# Fitting a nanobody to an HK97 gp10 family phage protein

A surface that mixes charged and greasy side chains poses an awkward problem: a binder has to cover the hydrophobic parts without stranding a charge away from water or a partner. Our target, an HK97 gp10 family phage protein from Bacillota, offers such a site, with lysines and acidic residues set among valines, alanines and isoleucines on a largely helical face. The binder is a 123-residue nanobody. All structures and binding effects here are inferred by computation, not observed in experiments.

Target sequence: MLKLSRLETDMEMIAKKAIYAGAKVVADAMKINLKGVLSDEATGELVEAMGITPIKLLGGQWTAKIGFDGYDANGVAYQLIARILESGTSTRKKKPFMRKTMNQVKKQVAEVMTQVIDEEMKKIFG

Starting nanobody: EVQLVESGGGLVQPGGSLRLSCAASGFTFIAYIIGWFRQAPGQEREFVALITRGNAPWDYSDSARGRFTISRDNAKNTVYLQMNSLKPEDTGVYFCAADDGLGLRRAGEYDYWGQGTQVTVSS

Predicted structure:
Amino acid sequence: MLKLSRLETDMEMIAKKAIYAGAKVVADAMKINLKGVLSDEATGELVEAMGITPIKLLGGQWTAKIGFDGYDANGVAYQLIARILESGTSTRKKKPFMRKTMNQVKKQVAEVMTQVIDEEMKKIFG
Amino acid sequence: EVQLVESGGGLVQPGGSLRLSCAASGFTFIAYIIGWFRQAPGQEREFVALITRGNAPWDYSDSARGRFTISRDNAKNTVYLQMNSLKPEDTGVYFCAADDGLGLRRAGEYDYWGQGTQVTVSS
Repeated sequence: MLKLSRLETDMEMIAKKAIYAGAKVVADAMKINLKGVLSDEATGELVEAMGITPIKLLGGQWTAKIGFDGYDANGVAYQLIARILESGTSTRKKKPFMRKTMNQVKKQVAEVMTQVIDEEMKKIFG
Repeated sequence: EVQLVESGGGLVQPGGSLRLSCAASGFTFIAYIIGWFRQAPGQEREFVALITRGNAPWDYSDSARGRFTISRDNAKNTVYLQMNSLKPEDTGVYFCAADDGLGLRRAGEYDYWGQGTQVTVSS
């Protein structure tokens, strides 16, 4: 059963690589779209705070999340700032960049994940 | 390993056009950001244009926007930079670069670089 055990390990590795590649497609577009809704120097820090979490097994599925890490100079969490931009407040018009991104890239995520899987399968099965 | 080869540079008069190509090999092309950077003598490499993985969206420097168009042919593993309305200020060595991370405009984040192709815009 060594071959079956190795195959399971290889398929897990392929799945993780594909999921991470898909998350990167989303993160690329999200950074560009966020920059498009921002207008000053402080926006560079928010864009740079965006990252992808380590892939984890959650509920039987390998999962990577995109979020914002850290705090600005005033101690306000970048994640909160991004949420306010996306949803707005009673006094600020929303500037949804996350929803725009997800709508834009759905097909491209699938294409990249598929091609990564295909290339990794070729390395294993030849 | 990863290889990037630029071509299409040359000497052109102001107002002219050039199409640069960047042929890539050794990696899953669609999974990488591809960027164009340029370097004039005595200056650091500056961002010109990038295309994200999956062929959209694009980004351009202020000097390139409206004049240059980046595109990506995944079947040929090639990225193109169509440069129109060229100015003497566009003179420099143009490099393509590939990044598997989230570097985007930042040259220091790109792991793989071509050798460059010279673009000269002069009368």

Residues are numbered sequentially along each chain, not by an antibody scheme. Each mutant is built on and compared with the current lead, the best design so far.

## 1. R53E

Arg53, in the nanobody's CDR2 loop, rests against target Lys24 and forms a salt bridge with target Asp28. Predicted affinity after R53E stands below that of the starting design, which remains the lead. The mutant has no reliable binding pose, but a glutamate here would plausibly repel Asp28.

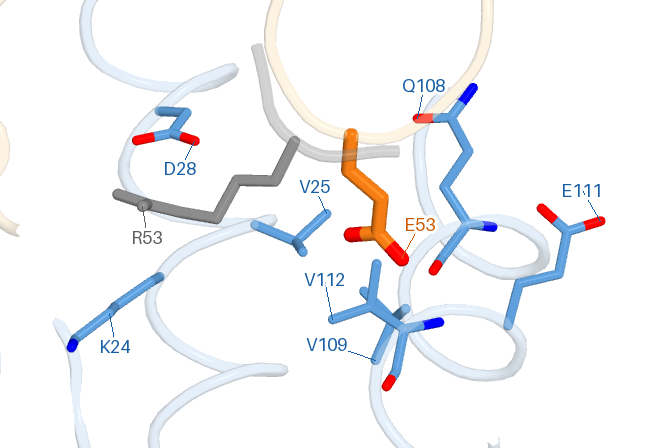
R53E overlaid on the earlier design's pose, with the old side chain in gray, the new one in orange and target residues, including Lys24 and Asp28, in blue. Each close-up shows one of several predicted models, with close polar atoms joined by dashes; some don't hold up in repeat predictions, and the text doesn't count them.

## 2. D100P

Asp100 in CDR3 holds target Lys24 through both a salt bridge and a backbone hydrogen bond. According to the structural model, D100P decreases binding to the target. The new contacts are uncertain, though proline's rigid ring may bend the loop away from the shape that the backbone bond needs.

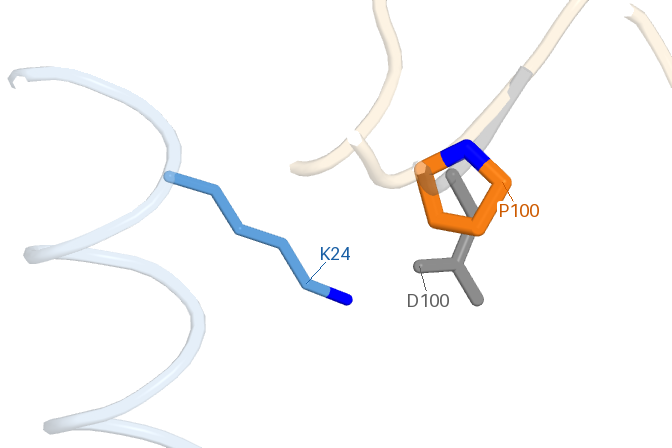
D100P superimposed on the earlier pose, beside target Lys24.

## 3. I30L, T52H and R53H

Ile30 in CDR1 lies against target Val112 and Gln115, while binder Thr52 and Arg53 both meet target Asp28. Incorporating I30L, T52H and R53H is expected to reduce affinity. No dependable pose emerges. Adjacent histidine rings might crowd Asp28, but this mutant cannot separate the three effects.

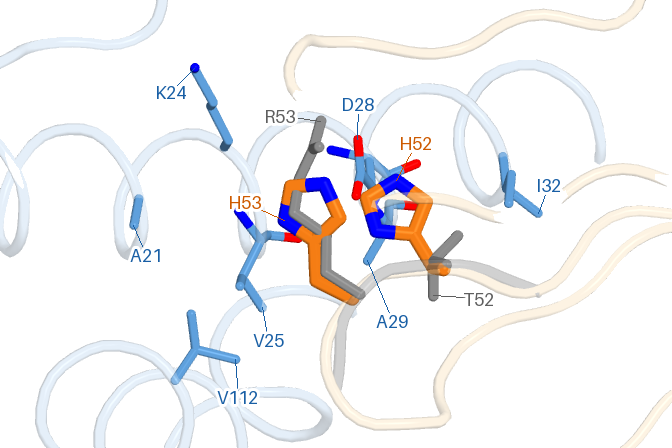
R53H and T52H laid onto the earlier pose, near target Lys24, Asp28 and Ile32.

## 4. T28F, G54Q and L102W

These mutations enlarge a residue in each binding loop. Binder Thr28 contacts target Val116 and Glu119, Gly54 grazes target Gln108 and Val112, and Leu102 sits against target Ala27 and Ile52. In the triple mutant, predicted recognition of the target is poorer. The model cannot place it with confidence; added bulk is a reasonable suspect, although no single mutation can be blamed.

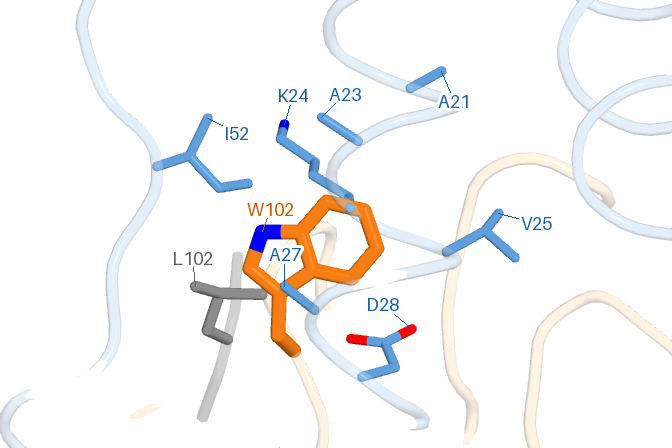
L102W overlaid on the earlier pose, with target residues including Lys24, Ala27 and Ile52.

## 5. I30L

Here I30L comes alone, changing the binder side chain that meets target Val112 and Gln115. In the calculations, it appears to compromise binding, and the bound arrangement is unresolved. Leucine and isoleucine are equal in size and similarly greasy, so the likely difference is shape: isoleucine branches closer to the backbone and may fit this helix better.

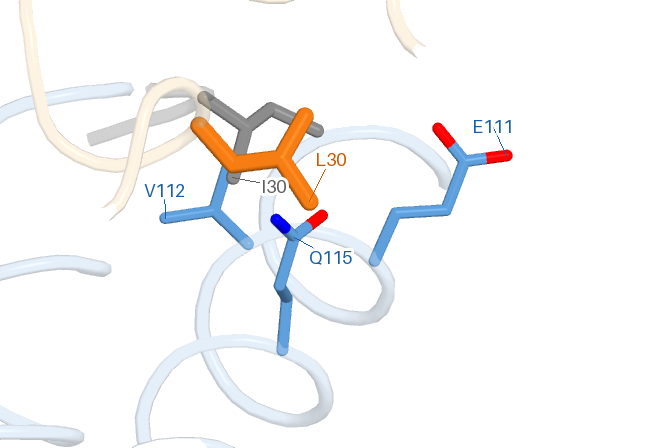
I30L on the earlier pose, next to target Glu111, Val112 and Gln115.

## 6. A31I

Ala31 in CDR1 only brushes target Val116. Relative to the current lead, A31I makes the modelled interaction weaker. With no trustworthy pose to inspect, one guess is that isoleucine lacks room. A light contact does not always mean there is a cavity to fill.

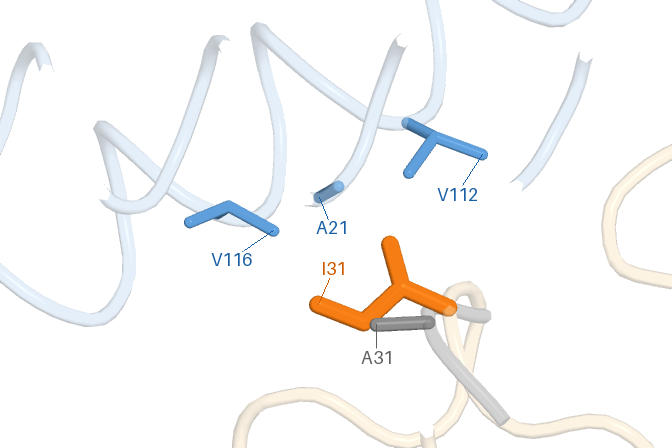
A31I placed on the earlier pose, with target Ala21, Val112 and Val116.

## 7. W58T

Trp58 in CDR2 makes only glancing contact with target Ile32. Predicted affinity after W58T stands above that of the current lead, so this mutant takes its place. Threonine touches Ile32 just as lightly, and the contacts do not explain the gain. A smaller side chain may let the loop settle more comfortably.

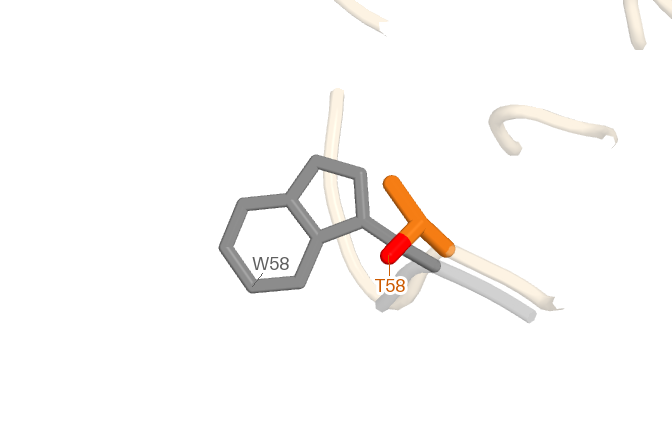
W58T, with no target residue close enough to be drawn.

## 8. D59G

Next door, binder Asp59 skims target Ile32 and Lys35. According to the structural model, D59G greatly decreases binding, and no clear pose results. Such faint contacts hardly account for so large a loss. Glycine may loosen the loop, and it also removes a negative charge near a target lysine.

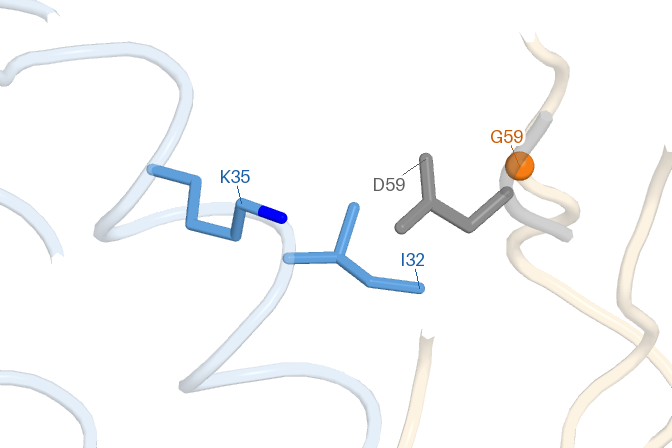
D59G with target Ile32 and Lys35.

## 9. R53E

In the lead carrying W58T, binder Arg53 leans on target Lys24 and Val25 and still pairs with Asp28. Incorporating R53E here is expected to reduce affinity sharply. The mutant's placement is again uncertain, but both backgrounds suggest that a negative charge beside target Asp28 is unwelcome.

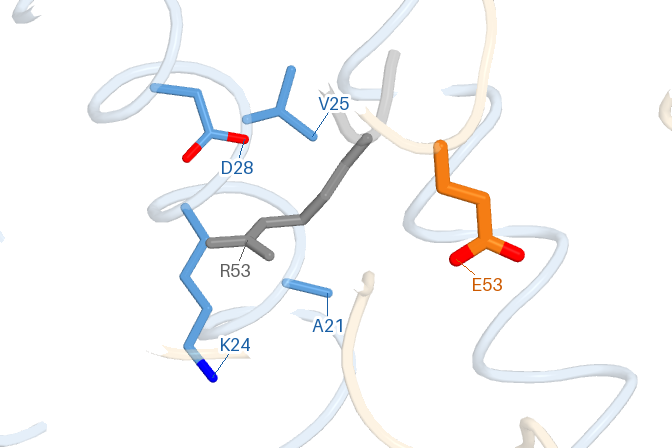
R53E superimposed on the earlier pose, among target Ala21, Lys24, Val25 and Asp28.

## 10. T28Y

Thr28 in CDR1 nestles against target Val116 and Glu119. In the T28Y mutant, predicted recognition of the target is far poorer. Its contacts cannot be assigned reliably. A broad, rigid ring may not fit where threonine does, a reading consistent with the earlier mutant containing T28F.

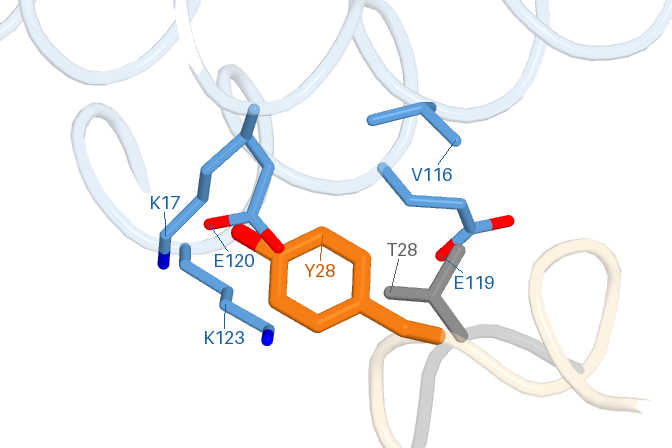
T28Y laid onto the earlier pose, near target Val116, Glu119, Glu120 and Lys123.

## 11. L104D

Leu104 in CDR3 lies along target Lys31. Computationally, L104D appears to compromise binding severely, leaving no convincing pose. An acid beside a lysine sounds attractive, but lysine's charge sits at the end of a hydrocarbon stalk. Leucine probably packs against that stalk, which a short, charged aspartate would do poorly.

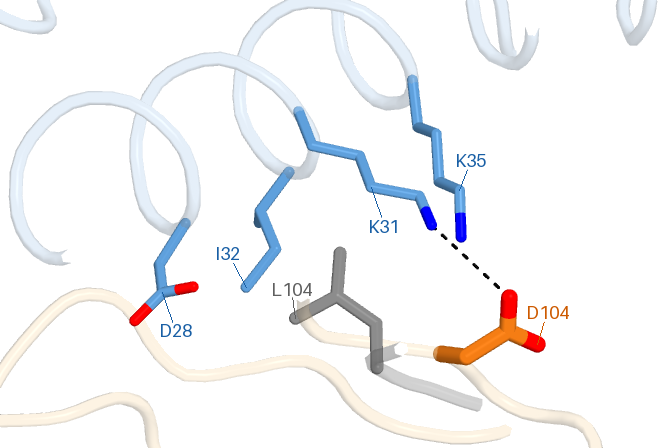
L104D with target Asp28, Lys31, Ile32 and Lys35.

## 12. L104K

The same binder leucine, resting on target Lys31, now becomes a lysine. Relative to the current lead, L104K makes the predicted interaction weaker, and the geometry is again in doubt. The loss is smaller than with aspartate, perhaps because lysine keeps some hydrocarbon for packing, even though it brings a like charge toward Lys31.

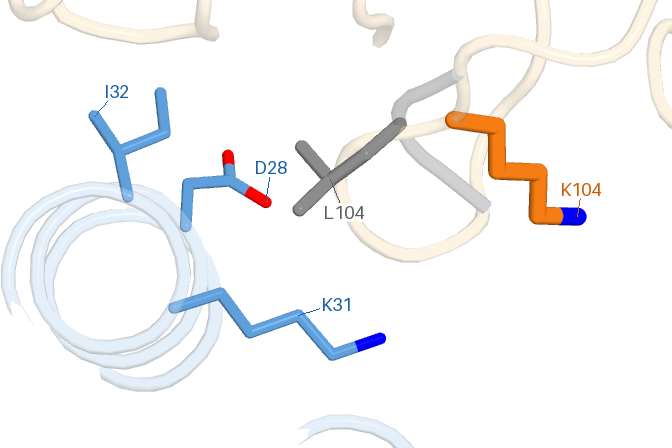
L104K beside target Asp28, Lys31 and Ile32.

## 13. D99L

Asp99 in CDR3 has no lasting contact with the target. Computed affinity after D99L stands above that of the current lead, and the mutation is carried forward with W58T.

Leu99 makes no steady contact either, but other binder residues shift. Arg53 gains a backbone hydrogen bond to target Asp28, Leu102 gains one to target Lys31, and Arg106 no longer holds its positive charge close to that lysine. The benefit is probably indirect, arising from a change in how the loops sit.

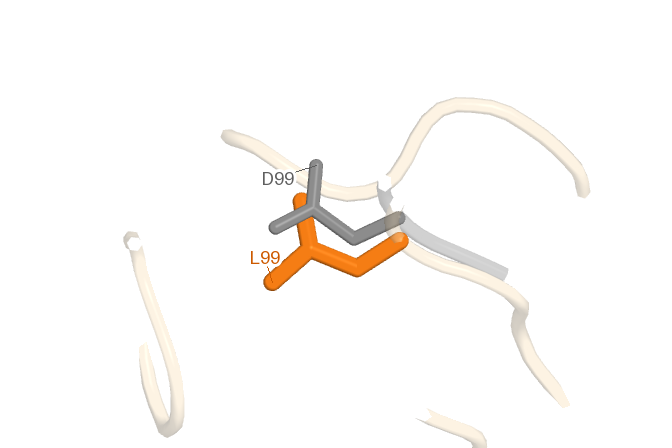
D99L, with no target residue near enough to appear.

## 14. I33N, T52E and G54Q

Binder Ile33 and Thr52 both press against target Asp28, while Gly54 lightly touches target Gln108 and Val112. According to the structural model, I33N, T52E and G54Q together greatly decrease binding. No firm pose is available. Glutamate near Asp28 could be repulsive, but lost packing at binder position 33 or crowding at 54 could matter as much.

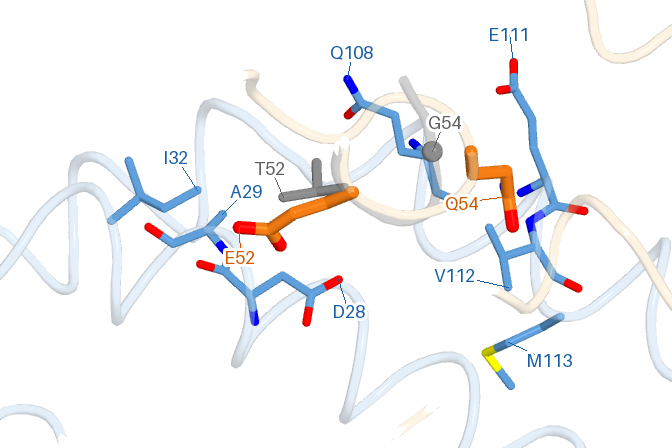
G54Q and T52E overlaid on the earlier pose, near target Asp28, Ile32, Gln108 and Val112.

## 15. R53Y, A56L and L102Y

In the current lead, Arg53 engages target Lys24 and Asp28, and Ala56 grazes target Gln108. Binder Leu102 fits against target Lys24, Gly51 and Ile52, with a backbone hydrogen bond to Lys31. Incorporating R53Y, A56L and L102Y is expected to reduce affinity substantially. The complex is not confidently modelled. Two new rings and a larger aliphatic group may be too much to accommodate, though their separate costs are unknown.

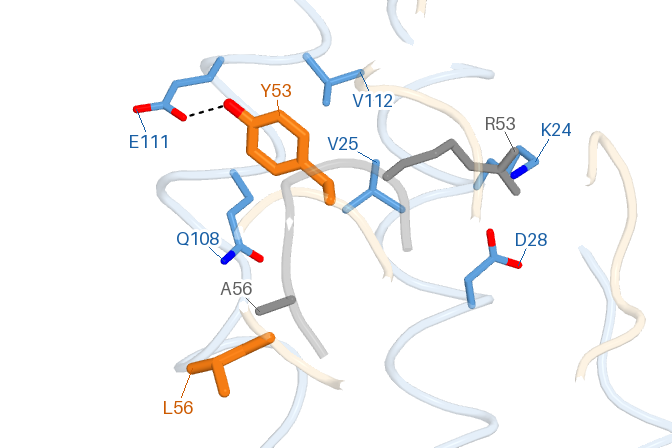
R53Y and A56L with target residues including Lys24, Asp28, Gln108 and Val112.

## 16. R53L, P57A and D100Y

Binder Arg53 and Asp100 form salt bridges with target Asp28 and Lys24, respectively, and Pro57 rests on target Ala29 and Ile32. In the mutant combining R53L, P57A and D100Y, predicted recognition of the target is better, and it becomes the current lead.

Leu53 settles against target Ala21, Lys24, Val25 and Val112, while Ala57 keeps the contact with Ala29. Tyr100 retains a backbone hydrogen bond to target Lys24, adds one to target Tyr20 and packs against that tyrosine. Elsewhere in the binder, Thr28 gains hydrogen bonds to target Glu120 and Lys123, Ile30 shifts from target Val112 to Val116, and Leu102 loses its contact with target Lys24.

Hydrophobic packing and new hydrogen bonds seem to outweigh the lost salt bridges, which are often worth little on a water-exposed surface. The credit belongs to the three mutations as a set.

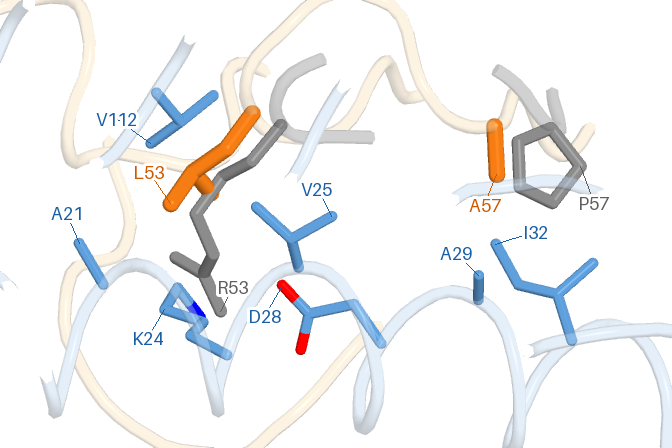
R53L and P57A with target residues including Ala21, Lys24, Val25, Ala29 and Val112.

## 17. I30S, L53M and Y100Q

Binder Ile30 now contacts target Gln115 and Val116, Leu53 covers the patch around target Val25, and Tyr100 engages target Tyr20 and Lys24. In the calculations, the combination of I30S, L53M and Y100Q appears to compromise binding heavily. It yields no reliable pose. Serine and glutamine offer less nonpolar surface and methionine is more flexible than leucine, so packing may suffer in several places.

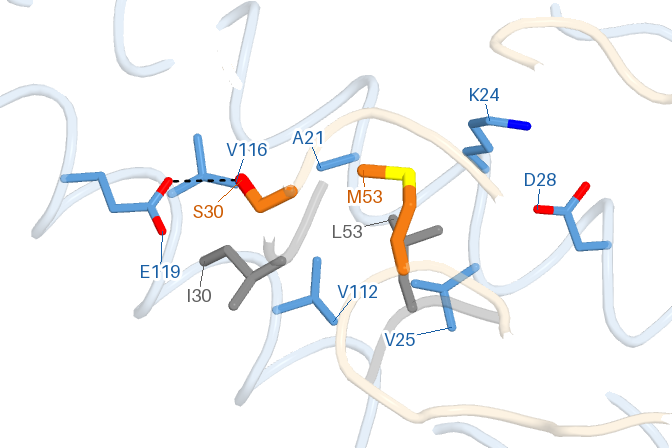
L53M and I30S near target Ala21, Val25, Val112 and Val116.

## 18. T28K, G103Y and L104Q

Binder Thr28 touches target Glu119 and hydrogen-bonds to Glu120 and Lys123. In CDR3, Gly103 skims target Asp28 and Lys31, and Leu104 lies on target Lys31 and Ile32. Relative to the current lead, T28K, G103Y and L104Q make the predicted interaction neither clearly stronger nor weaker, so they are not kept.

Binder Lys28 forms a salt bridge with target Glu120 but approaches the like charges of Lys17 and Lys123. Tyr103 spreads across target Asp28, Lys31, Ile32 and Lys35, with a backbone hydrogen bond to Asp28 and a hydrogen bond to Lys35, while Gln104 merely brushes target Glu48. Gains and losses may cancel, with the tyrosine taking over the surface that Leu104 covered.

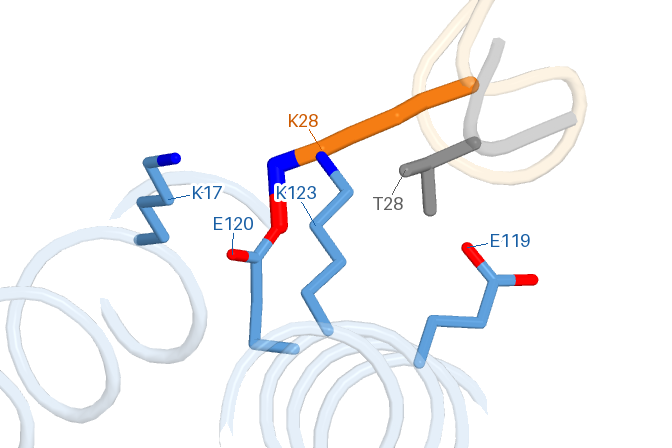
T28K with target Lys17, Glu119, Glu120 and Lys123.

## The overall lead

The best design is mutant 16, which carries R53L, P57A, W58T, D99L and D100Y. It is predicted to bind far better than the starting nanobody, and its interface is modelled with confidence.

Final sequence: EVQLVESGGGLVQPGGSLRLSCAASGFTFIAYIIGWFRQAPGQEREFVALITLGNAATDYSDSARGRFTISRDNAKNTVYLQMNSLKPEDTGVYFCAALYGLGLRRAGEYDYWGQGTQVTVSS

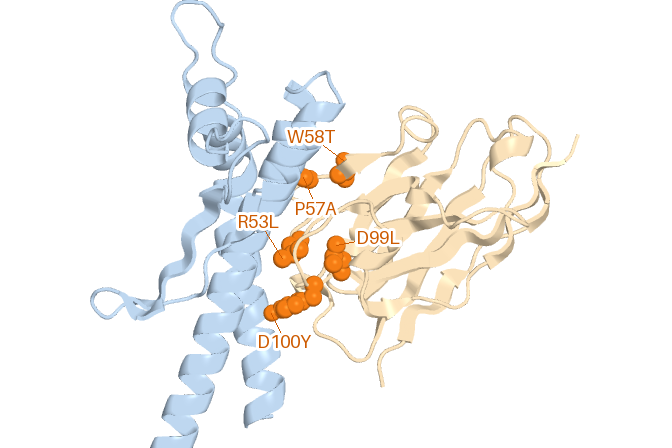
The whole final complex, with the target in pale blue, the binder in pale orange and side chains that differ from the start as orange spheres.

## What this target wants from a binder

The predictions favor closely fitting nonpolar side chains, even among the target's charges. Binder Leu53 covers the target patch of Ala21, Val25 and Val112, and Ile30 meets target Gln115 and Val116. In CDR3, Leu102 reaches target Gly51 and Ile52, while Leu104 lies on target Lys31 and Ile32. Binder Ile33 and Thr52 pack around target Asp28.

Polar contacts complete the modelled interface. Binder Tyr100 and Gly101 make backbone hydrogen bonds to target Lys24, with the tyrosine also engaging target Tyr20. Compact Thr28 bonds to target Glu120 and Lys123, Ala56 makes a backbone bond to target Gln104, and Arg106 pairs with target Glu48. Binder positions with little or no direct contact count too: the predictions prefer threonine to tryptophan at 58, aspartate to glycine at 59, and leucine to aspartate at 99.

They disfavor glutamate at binder position 53, proline at 100, either charge at 104, tyrosine at 28, isoleucine at 31 and even leucine at 30. Across this series, predicted binding seems to depend more on side-chain fit and loop shape than on giving every target charge an opposite partner.